Q: The target is an Hpt domain-containing protein from the PVC group, possibly just one domain of it: MVLILLSLQVMNDIKTLIESAGDDRELAVDLLELFKEQAIEGIAALSDAVQKEDSKEAVHLAHKLVGSAIACGFIDLSQELRFIETECQREVPDDIEQRLQTVSQLLERGCNEMGRVLADEKLYEKGAYN

The starting binder is a nanobody, numbered sequentially along its chain: QVQLVESGGGLVQAGGSLRLSCAASGFTFDRYVMHWYRQAPGKEREWVAAITIRTDRTHYADSVKGRFTISRDNAKNTVYLQMNSLKPEDTAVYYCNVLILSYEDDPARYWGQGTQVTVSS

Backbone model:
């Protein structure tokens, strides 16, 4: 049961990041680092909007973060951000602080996951997406 | 609003050269990676080259290495593709593209309208 449920977890799509890099490993590392830097800043801005109870700004910032997460293949992060975006269209959810912590954890986990694949020269050379 | 406008395409004989331009507006130019893609008739769009604007690092598809050079002019918010030793196989519509990741802009992948390059035998 548990192993089957773990196999159904949302997986990030490193193929999207690699395709954005034109199959260039160094550019893929550059894009990943740029995305990480921008996402950290964006999550901080989103948290600030939430603290100020500015739900319109929170929707706006979450929407933008969803876009960049999808573009870099951060699927589970994009889904959590989409949930925050959707809920904030009505009102900030009661568990928003827990969800923002989850967002930060998903970012860190995804960056580590993709970073490991990009650092493993044999996986990249075999085309991890072949 | 993000806009990318390609120019500089045309008809050239094999072995010739062209310089493409991509004028960018509506975002903070120096934070991004700018790309060139191309699409030949009946084929899927293929990546050609990229440049990191802030650090001026360049990347190329194997099929164009040594013949094409990507560069940028930050004062003009413009990226260039110098194409030398052109072959009939380089015939395509060339597109510039930016992946905007900054939360301060409108994050997405944006495409220009393209410029036709035709290389005759």
């Amino acid at each position: 049961m548990v192993l089957i449920l773990l196999s159904l977890q949302v997986m990030n799509d490193i193929k999207t990041l690699i395709e954005s890099a034109g199959d260039d490993r160094e550019l893929a590392v550059d894009l990943l680092e740029l995305f990480k830097e921008q996402a950290i800043e964006g999550i901080a801005a989103l948290s600030d909007a939430v603290q100020k109870e500015d739900s319109k700004e929170a929707v706006h910032l979450a929407h933008k973060l969803v876009g960049s997460a999808i573009a870099c293949g951060f699927i589970d992060l994009s889904q959590e951000l989409r949930f925050i975006e959707t809920e904030c269209q009505r009102e900030v959810p009661d568990d928003i602080e827990q969800r923002l912590q989850t967002v930060s954890q998903l970012l860190e986990r995804g960056c580590n996951e993709m970073g490991r694949v990009l650092a493993d020269e044999k996986l990249y050379e075999k085309g991890a997406y072949n | 609003q993000v806009q990318l406008v390609e120019s500089g395409g045309g008809l050239v004989q094999a072995g010739g050269s062209l310089r493409l331009s991509c004028a960018a507006s509506g975002f903070t130019f120096d934070r991004y990676v700018m790309h060139w893609y191309r699409q030949a008739p009946g084929k899927e769009r293929e990546w050609v080259a990229a440049i990191t604007i802030r650090t001026d690092r360049t990347h190329y598809a194997d099929s164009v290495k040594g013949r094409f050079t990507i560069s940028r002019d930050n004062a003009k918010n413009t990226v260039y593709l110098q194409m030398n030793s052109l072959k009939p196989e380089d015939t395509a519509v060339y597109y510039c593209n930016v992946l905007i990741l900054s939360y301060e802009d409108d994050p997405a992948r944006y495409w220009g309208q393209g410029t036709q390059v035709t290389v005759s035998s």

Where do they meet?

A: On a mostly helical surface of the target. The binder's CDR3 lies across the target's L34, F35, L61, K64, S68 and C72, while CDR2 faces L27 and the acidic D24, E26, D30 and E37. The structures and the effects on binding all come from prediction, not from laboratory measurement.

Q: The first step is D105S/P107T, in the binder's CDR3. Good idea or bad idea for binding?

A: Good idea: predicted affinity rises. S105 only grazes the target's K64, giving up a backbone hydrogen bond, while T107 lies against the target's G67 and S68 instead of K64 and S68. The binder's Y103 also trades target A45 for L65. Removing a rigid proline may let the loop settle, but neither substitution can take the credit alone. Both carry forward.

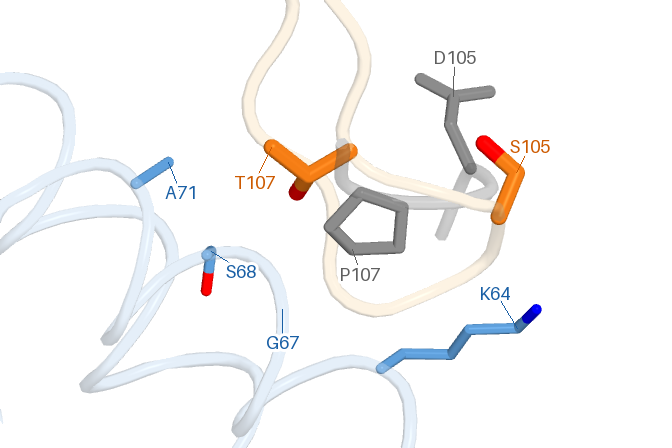
D105S/P107T near target K64, G67, S68 and A71, with old side chains gray, new ones orange and target residues blue. Dashes in these pictures mark polar contacts in a single prediction; the text counts only contacts that most of the models share.

Q: What would you expect L101P/Y103L, also in CDR3, to do to binding strength?

A: Probably weaken it relative to the best design so far. L101 nestles among the target's hydrophobic L31, L34, F35 and C72, and Y103 spans its E41, G42, L61 and L65. The binder shifts position, leaving P101 against target T16 and A71 and L103 just brushing I75. The pair seems to remove the loop's main hydrophobic anchors.

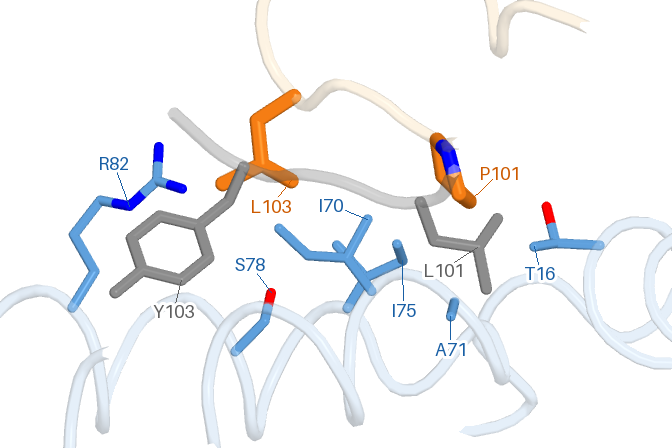
L101P/Y103L near target T16, I70, A71, I75, S78 and R82, with the old binder overlaid on the new pose.

Q: Predict the consequence of S102T/D106K in CDR3 for target engagement.

A: Probably much weaker engagement, with no reliable placement of the binder. S102 only skims the target, but D106 forms a salt bridge with the target's K64. Lysine would put like charges together there, a plausible cause, although S102T may contribute.

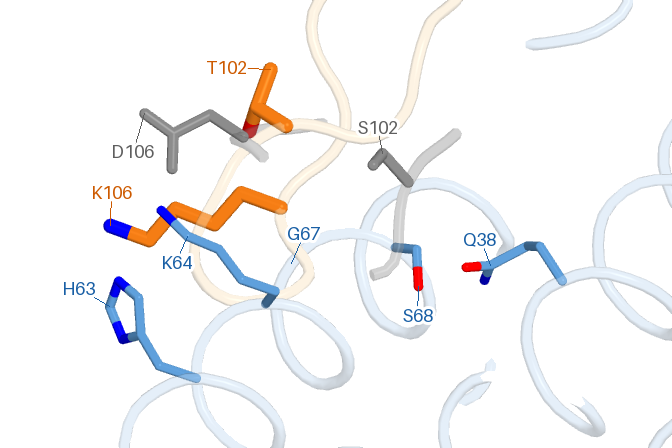
S102T/D106K overlaid on the earlier pose, near target Q38, H63, K64, G67 and S68.

Q: Is S105G in CDR3 a good idea or a bad one?

A: A bad one: predicted binding drops. Serine and glycine both make only glancing contact with the target's K64. Elsewhere, the binder's Y32 picks up target L34 and Q38, while Y103 loses its backbone hydrogen bond to Q38. Glycine may make the loop too flexible.

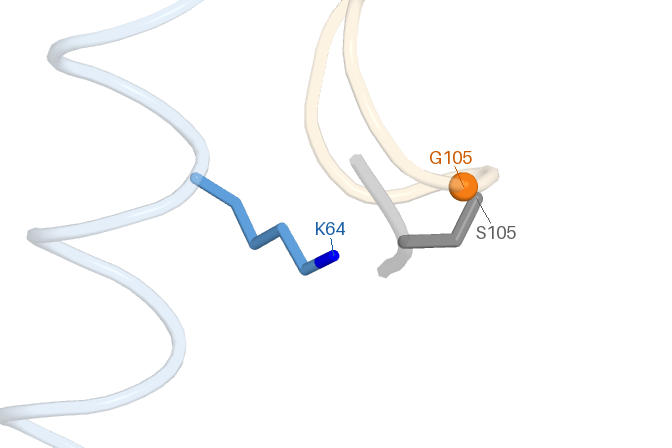
S105G beside target K64.

Q: What should Y103E alone do to the strength of binding?

A: Probably weaken it greatly, and no dependable pose emerges. The tyrosine covers the target's G42, L61 and L65 and lies against E41. Glutamate would remove that broad ring and bring a negative charge close to an acidic residue, both likely costs.

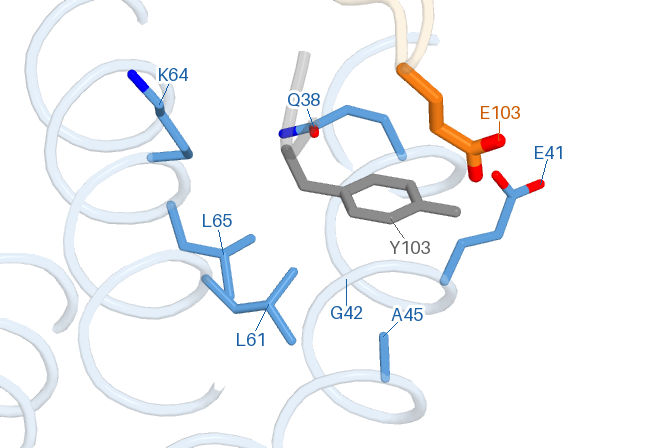
Y103E overlaid on the earlier pose, near target Q38, E41, G42, A45, L61, K64 and L65.

Q: What does A50L in CDR2 mean for engagement?

A: Probably far weaker engagement, with the binder's position left uncertain. The small A50 already rests against the target's L27. Leucine is a chemical match for that neighbor, but there may be no room for it.

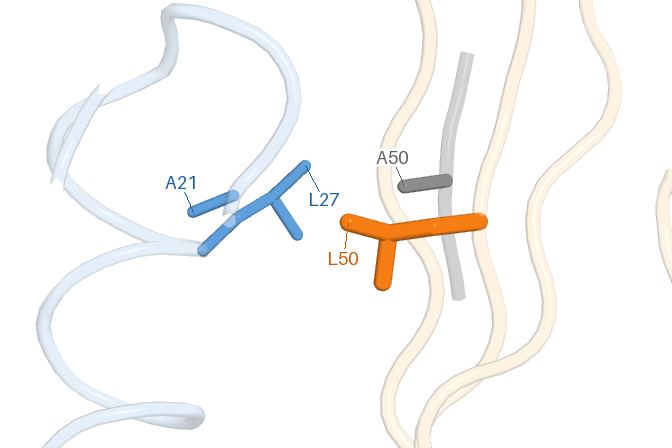
A50L near target A21 and L27.

Q: Back in CDR3, L101T/D106S: good or bad for binding?

A: Bad, as modelled affinity falls. The smaller, more polar T101 leaves the target's hydrophobic patch and only brushes its T16, I70 and A71. S106 loses the salt bridge to target K64 and finds no steady partner. The binder's Y103 also loses some contacts. Either substitution could be responsible.

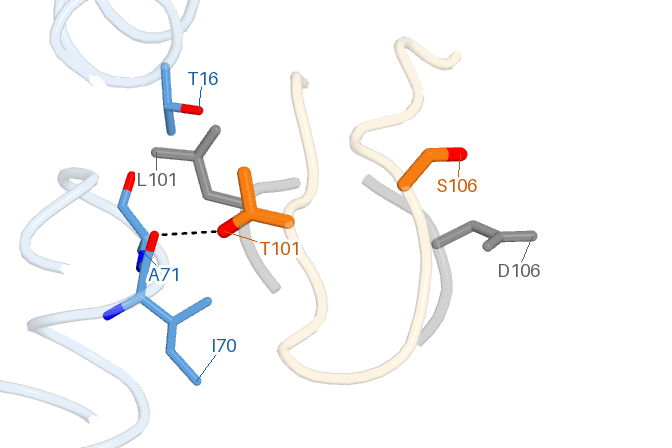
L101T/D106S near target T16, I70 and A71, with the old binder overlaid on the new pose.

Q: How would you expect L99Y/T107Y in CDR3 to affect binding?

A: It probably weakens it sharply, and no convincing complex is predicted. L99 touches the target's L31, and T107 sits against its G67 and S68. Glycine and serine allow a close approach, so large rings may crowd this area, though the effects of the two tyrosines cannot be separated.

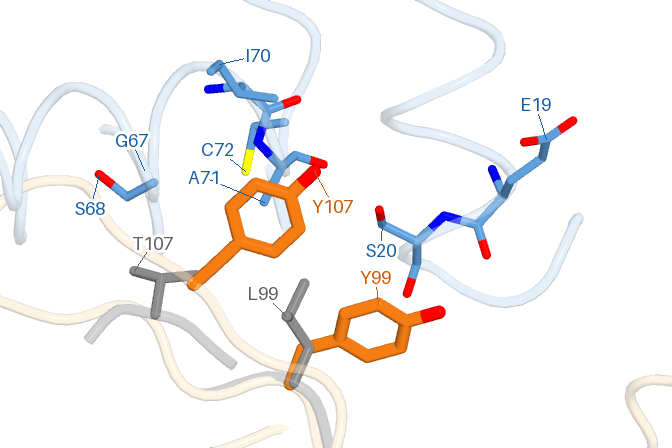
L99Y/T107Y overlaid on the earlier pose, near target E19, S20, G67, S68, I70, A71 and C72.

Q: Predict how T55I in CDR2 affects engagement.

A: Probably stronger engagement. Threonine has no lasting contact with the target, whereas isoleucine reaches its D30 and L34. The binder's Y103 also gains contact with target Q38. Swapping a hydroxyl for more hydrocarbon likely helps cover L34. T55I joins the best design so far.

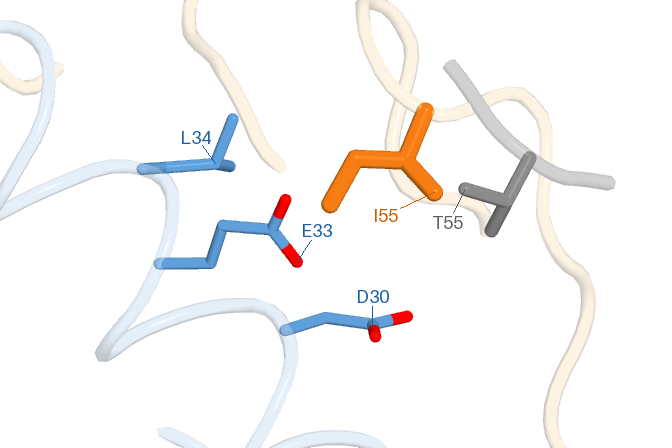
T55I near target D30, E33 and L34.

Q: Is S105K in CDR3 a good idea or a bad one?

A: Neither, really: predicted binding holds steady. Like serine, lysine only grazes the target's K64, and its flexible side chain can presumably point away from that like charge. Serine stays.

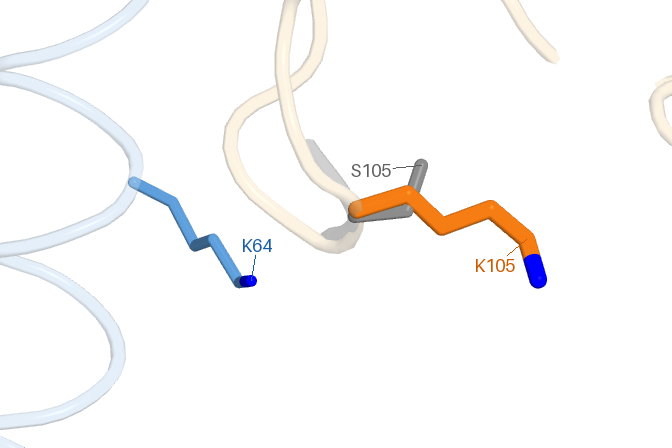
S105K beside target K64.

Q: What would you expect from H59R in CDR2?

A: Probably weaker binding. Histidine lies against the target's E26 and L27 and hydrogen-bonds to its D30. Arginine keeps L27 and forms a salt bridge with target D24, but gives up E26 and D30. The binder's V33 also loses target L27, and W47 loses D24. The new charge pair apparently does not make up for these losses.

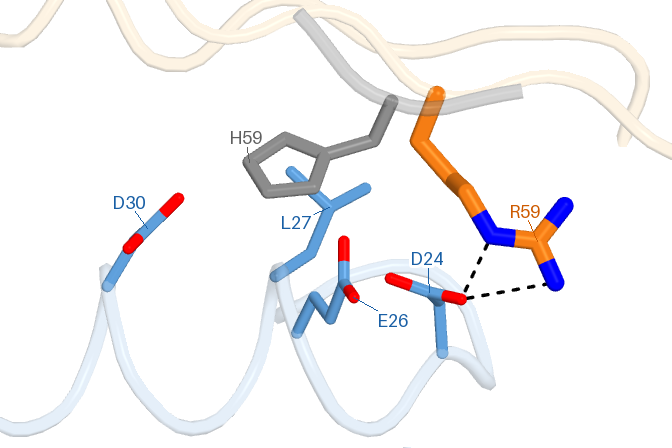
H59R near target D24, E26, L27 and D30.

Q: Predict the consequence of I55V/Y103E, spanning CDR2 and CDR3.

A: Probably much weaker engagement, with no trustworthy pose. Valine shortens the side chain touching the target's D30 and L34, and glutamate removes the ring beside its E41, L61 and L65. Y103E alone has the same predicted effect, so this step says little about valine.

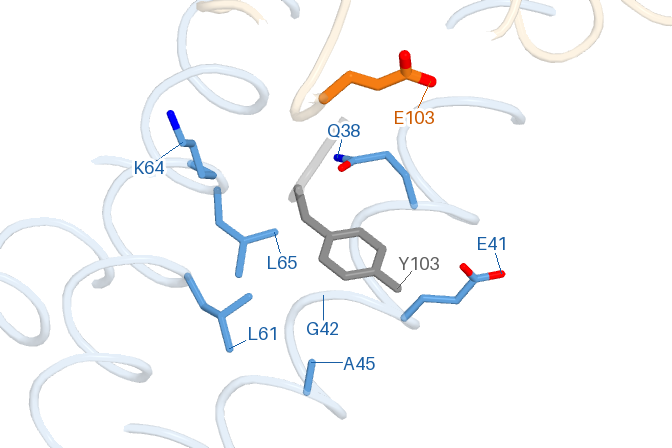
Y103E overlaid on the earlier pose, near target Q38, E41, G42, A45, L61, K64 and L65.

Q: And H59K, good idea or bad?

A: Bad: computed affinity drops. Like arginine, lysine pairs with the target's D24 and lets go of E26 and D30. New hydrogen bonds appear elsewhere, but the binder's R31, V33 and W47 lose contacts. Compact histidine seems to fit here better than either long, positive side chain.

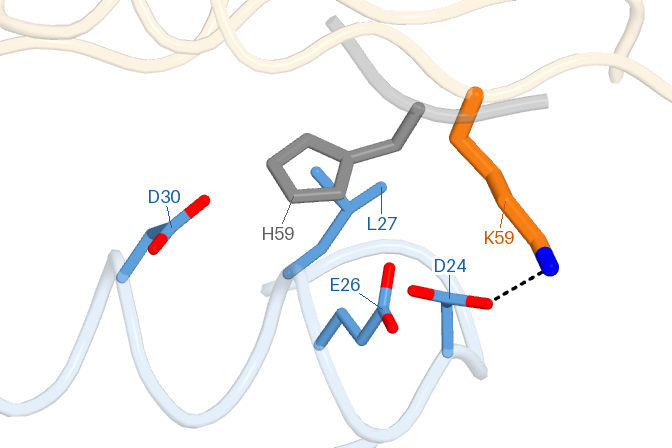
H59K near target D24, E26, L27 and D30.

Q: What, if anything, should R57G in CDR2 do to binding strength?

A: Probably nothing much. Arginine forms a salt bridge with the target's D30, which glycine hardly reaches. A salt bridge open to water often contributes little, and that may be the case here. The substitution is not kept.

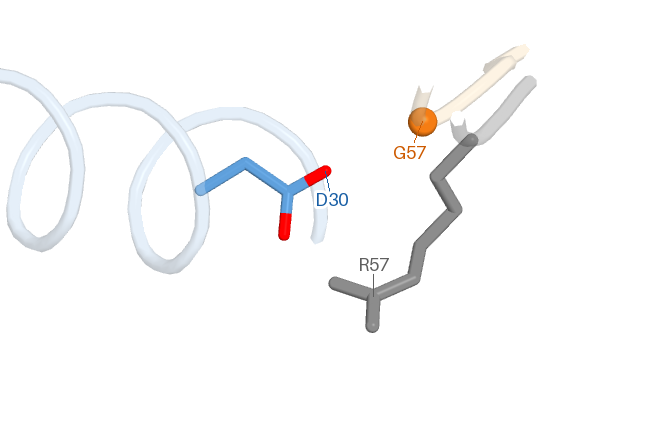
R57G beside target D30.

Q: What does R54W in CDR2 mean for engagement?

A: Probably no real change. Tryptophan keeps the contact with the target's L34 but loses the salt bridge to E37, and the binder's R31 loses its own to target E41. The ring may offset these losses, or those charge pairs may matter little. Arginine stays.

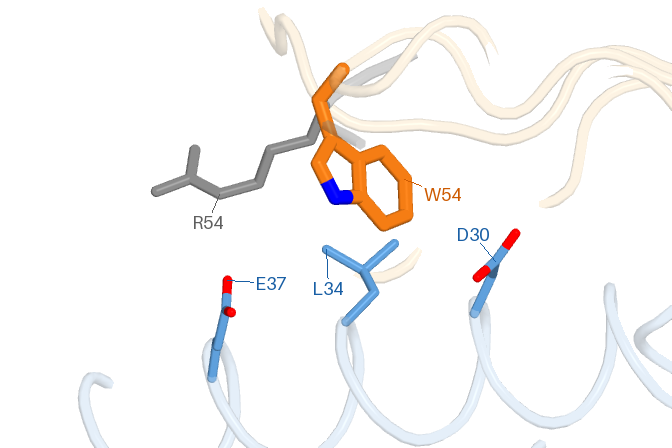
R54W near target D30, L34 and E37.

Q: T52I, also in CDR2: good or bad for binding?

A: Good, with a rise in predicted affinity. Threonine touches only the target's D30, while isoleucine also reaches its L27. The binder's V33 loses L27 and I55 loses D30, but the new hydrophobic contact seems to outweigh that. T52I carries forward.

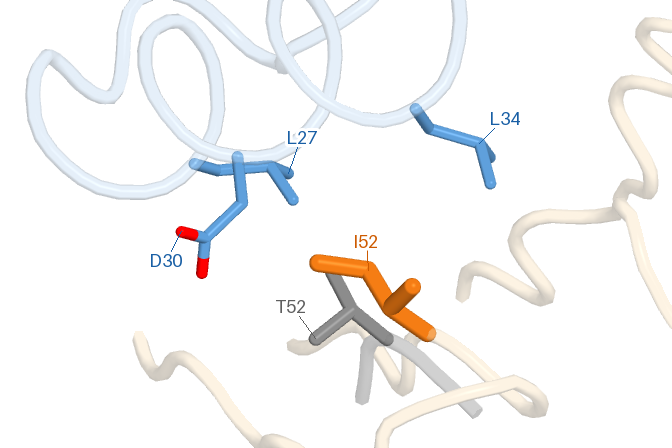
T52I near target L27, D30 and L34.

Q: What would you expect R31Y in CDR1 to do?

A: Probably strengthen binding. Arginine touches the target's L34 and Q38 and forms a salt bridge with E41. Tyrosine lies along all three plus E37, and hydrogen-bonds to E41, so it likely covers more of the helix while keeping a polar link. The binder's I52 gains target L34 and I55 regains D30, although L101 trades L31 for Q38 and Y103 loses its backbone bond to Q38. R31Y is kept.

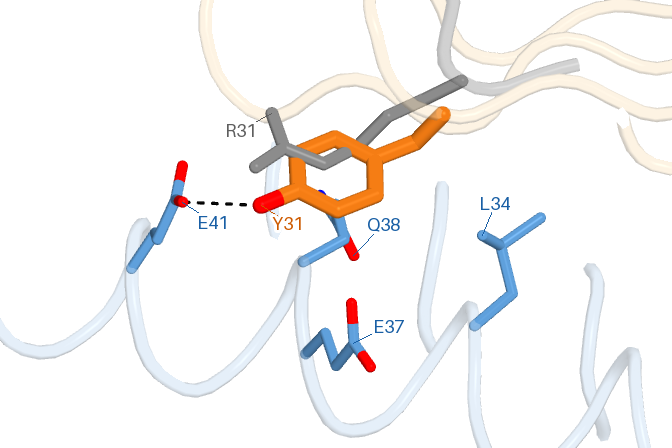
R31Y near target L34, E37, Q38 and E41.

Q: Which design is best overall?

A: The one carrying R31Y/T52I/T55I/D105S/P107T, which has a confidently modelled interface and is predicted to bind far better than the start: QVQLVESGGGLVQAGGSLRLSCAASGFTFDYYVMHWYRQAPGKEREWVAAIIIRIDRTHYADSVKGRFTISRDNAKNTVYLQMNSLKPEDTAVYYCNVLILSYESDTARYWGQGTQVTVSS

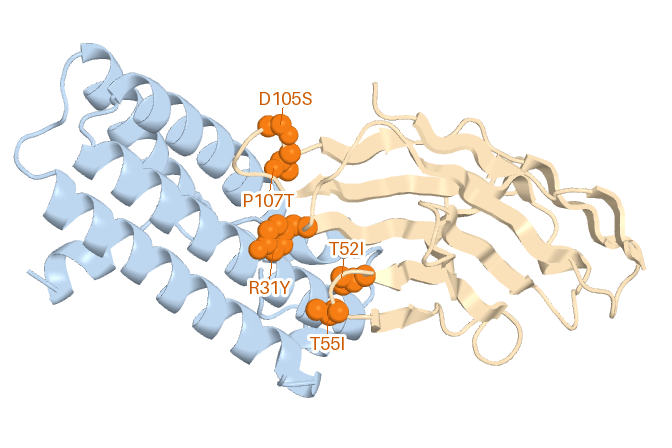
The final complex, with the target pale blue, the binder pale orange and side chains that differ from the start as orange spheres.

Q: What does this target want from a binder?

A: The predictions favor hydrophobic coverage of the target's helices. The binder's Y103 lies over target L61 and L65, and L101 over L34, F35 and C72. Isoleucines at binder positions 52 and 55 cover the stretch around target L27, D30 and L34, while Y31 adds a ring and a hydrogen bond to E41.

They also favor a small A50, histidine at 59 and, on evidence from paired substitutions only, a compact T107 and an acidic D106 facing target K64. The binder's salt bridges from R54 and R57 appear dispensable individually.

They disfavor glutamate at binder position 103, glycine at 105, extra bulk at 50 and long positive side chains at 59. The paired steps also caution against proline or threonine at 101, lysine at 106 and tyrosines together at 99 and 107.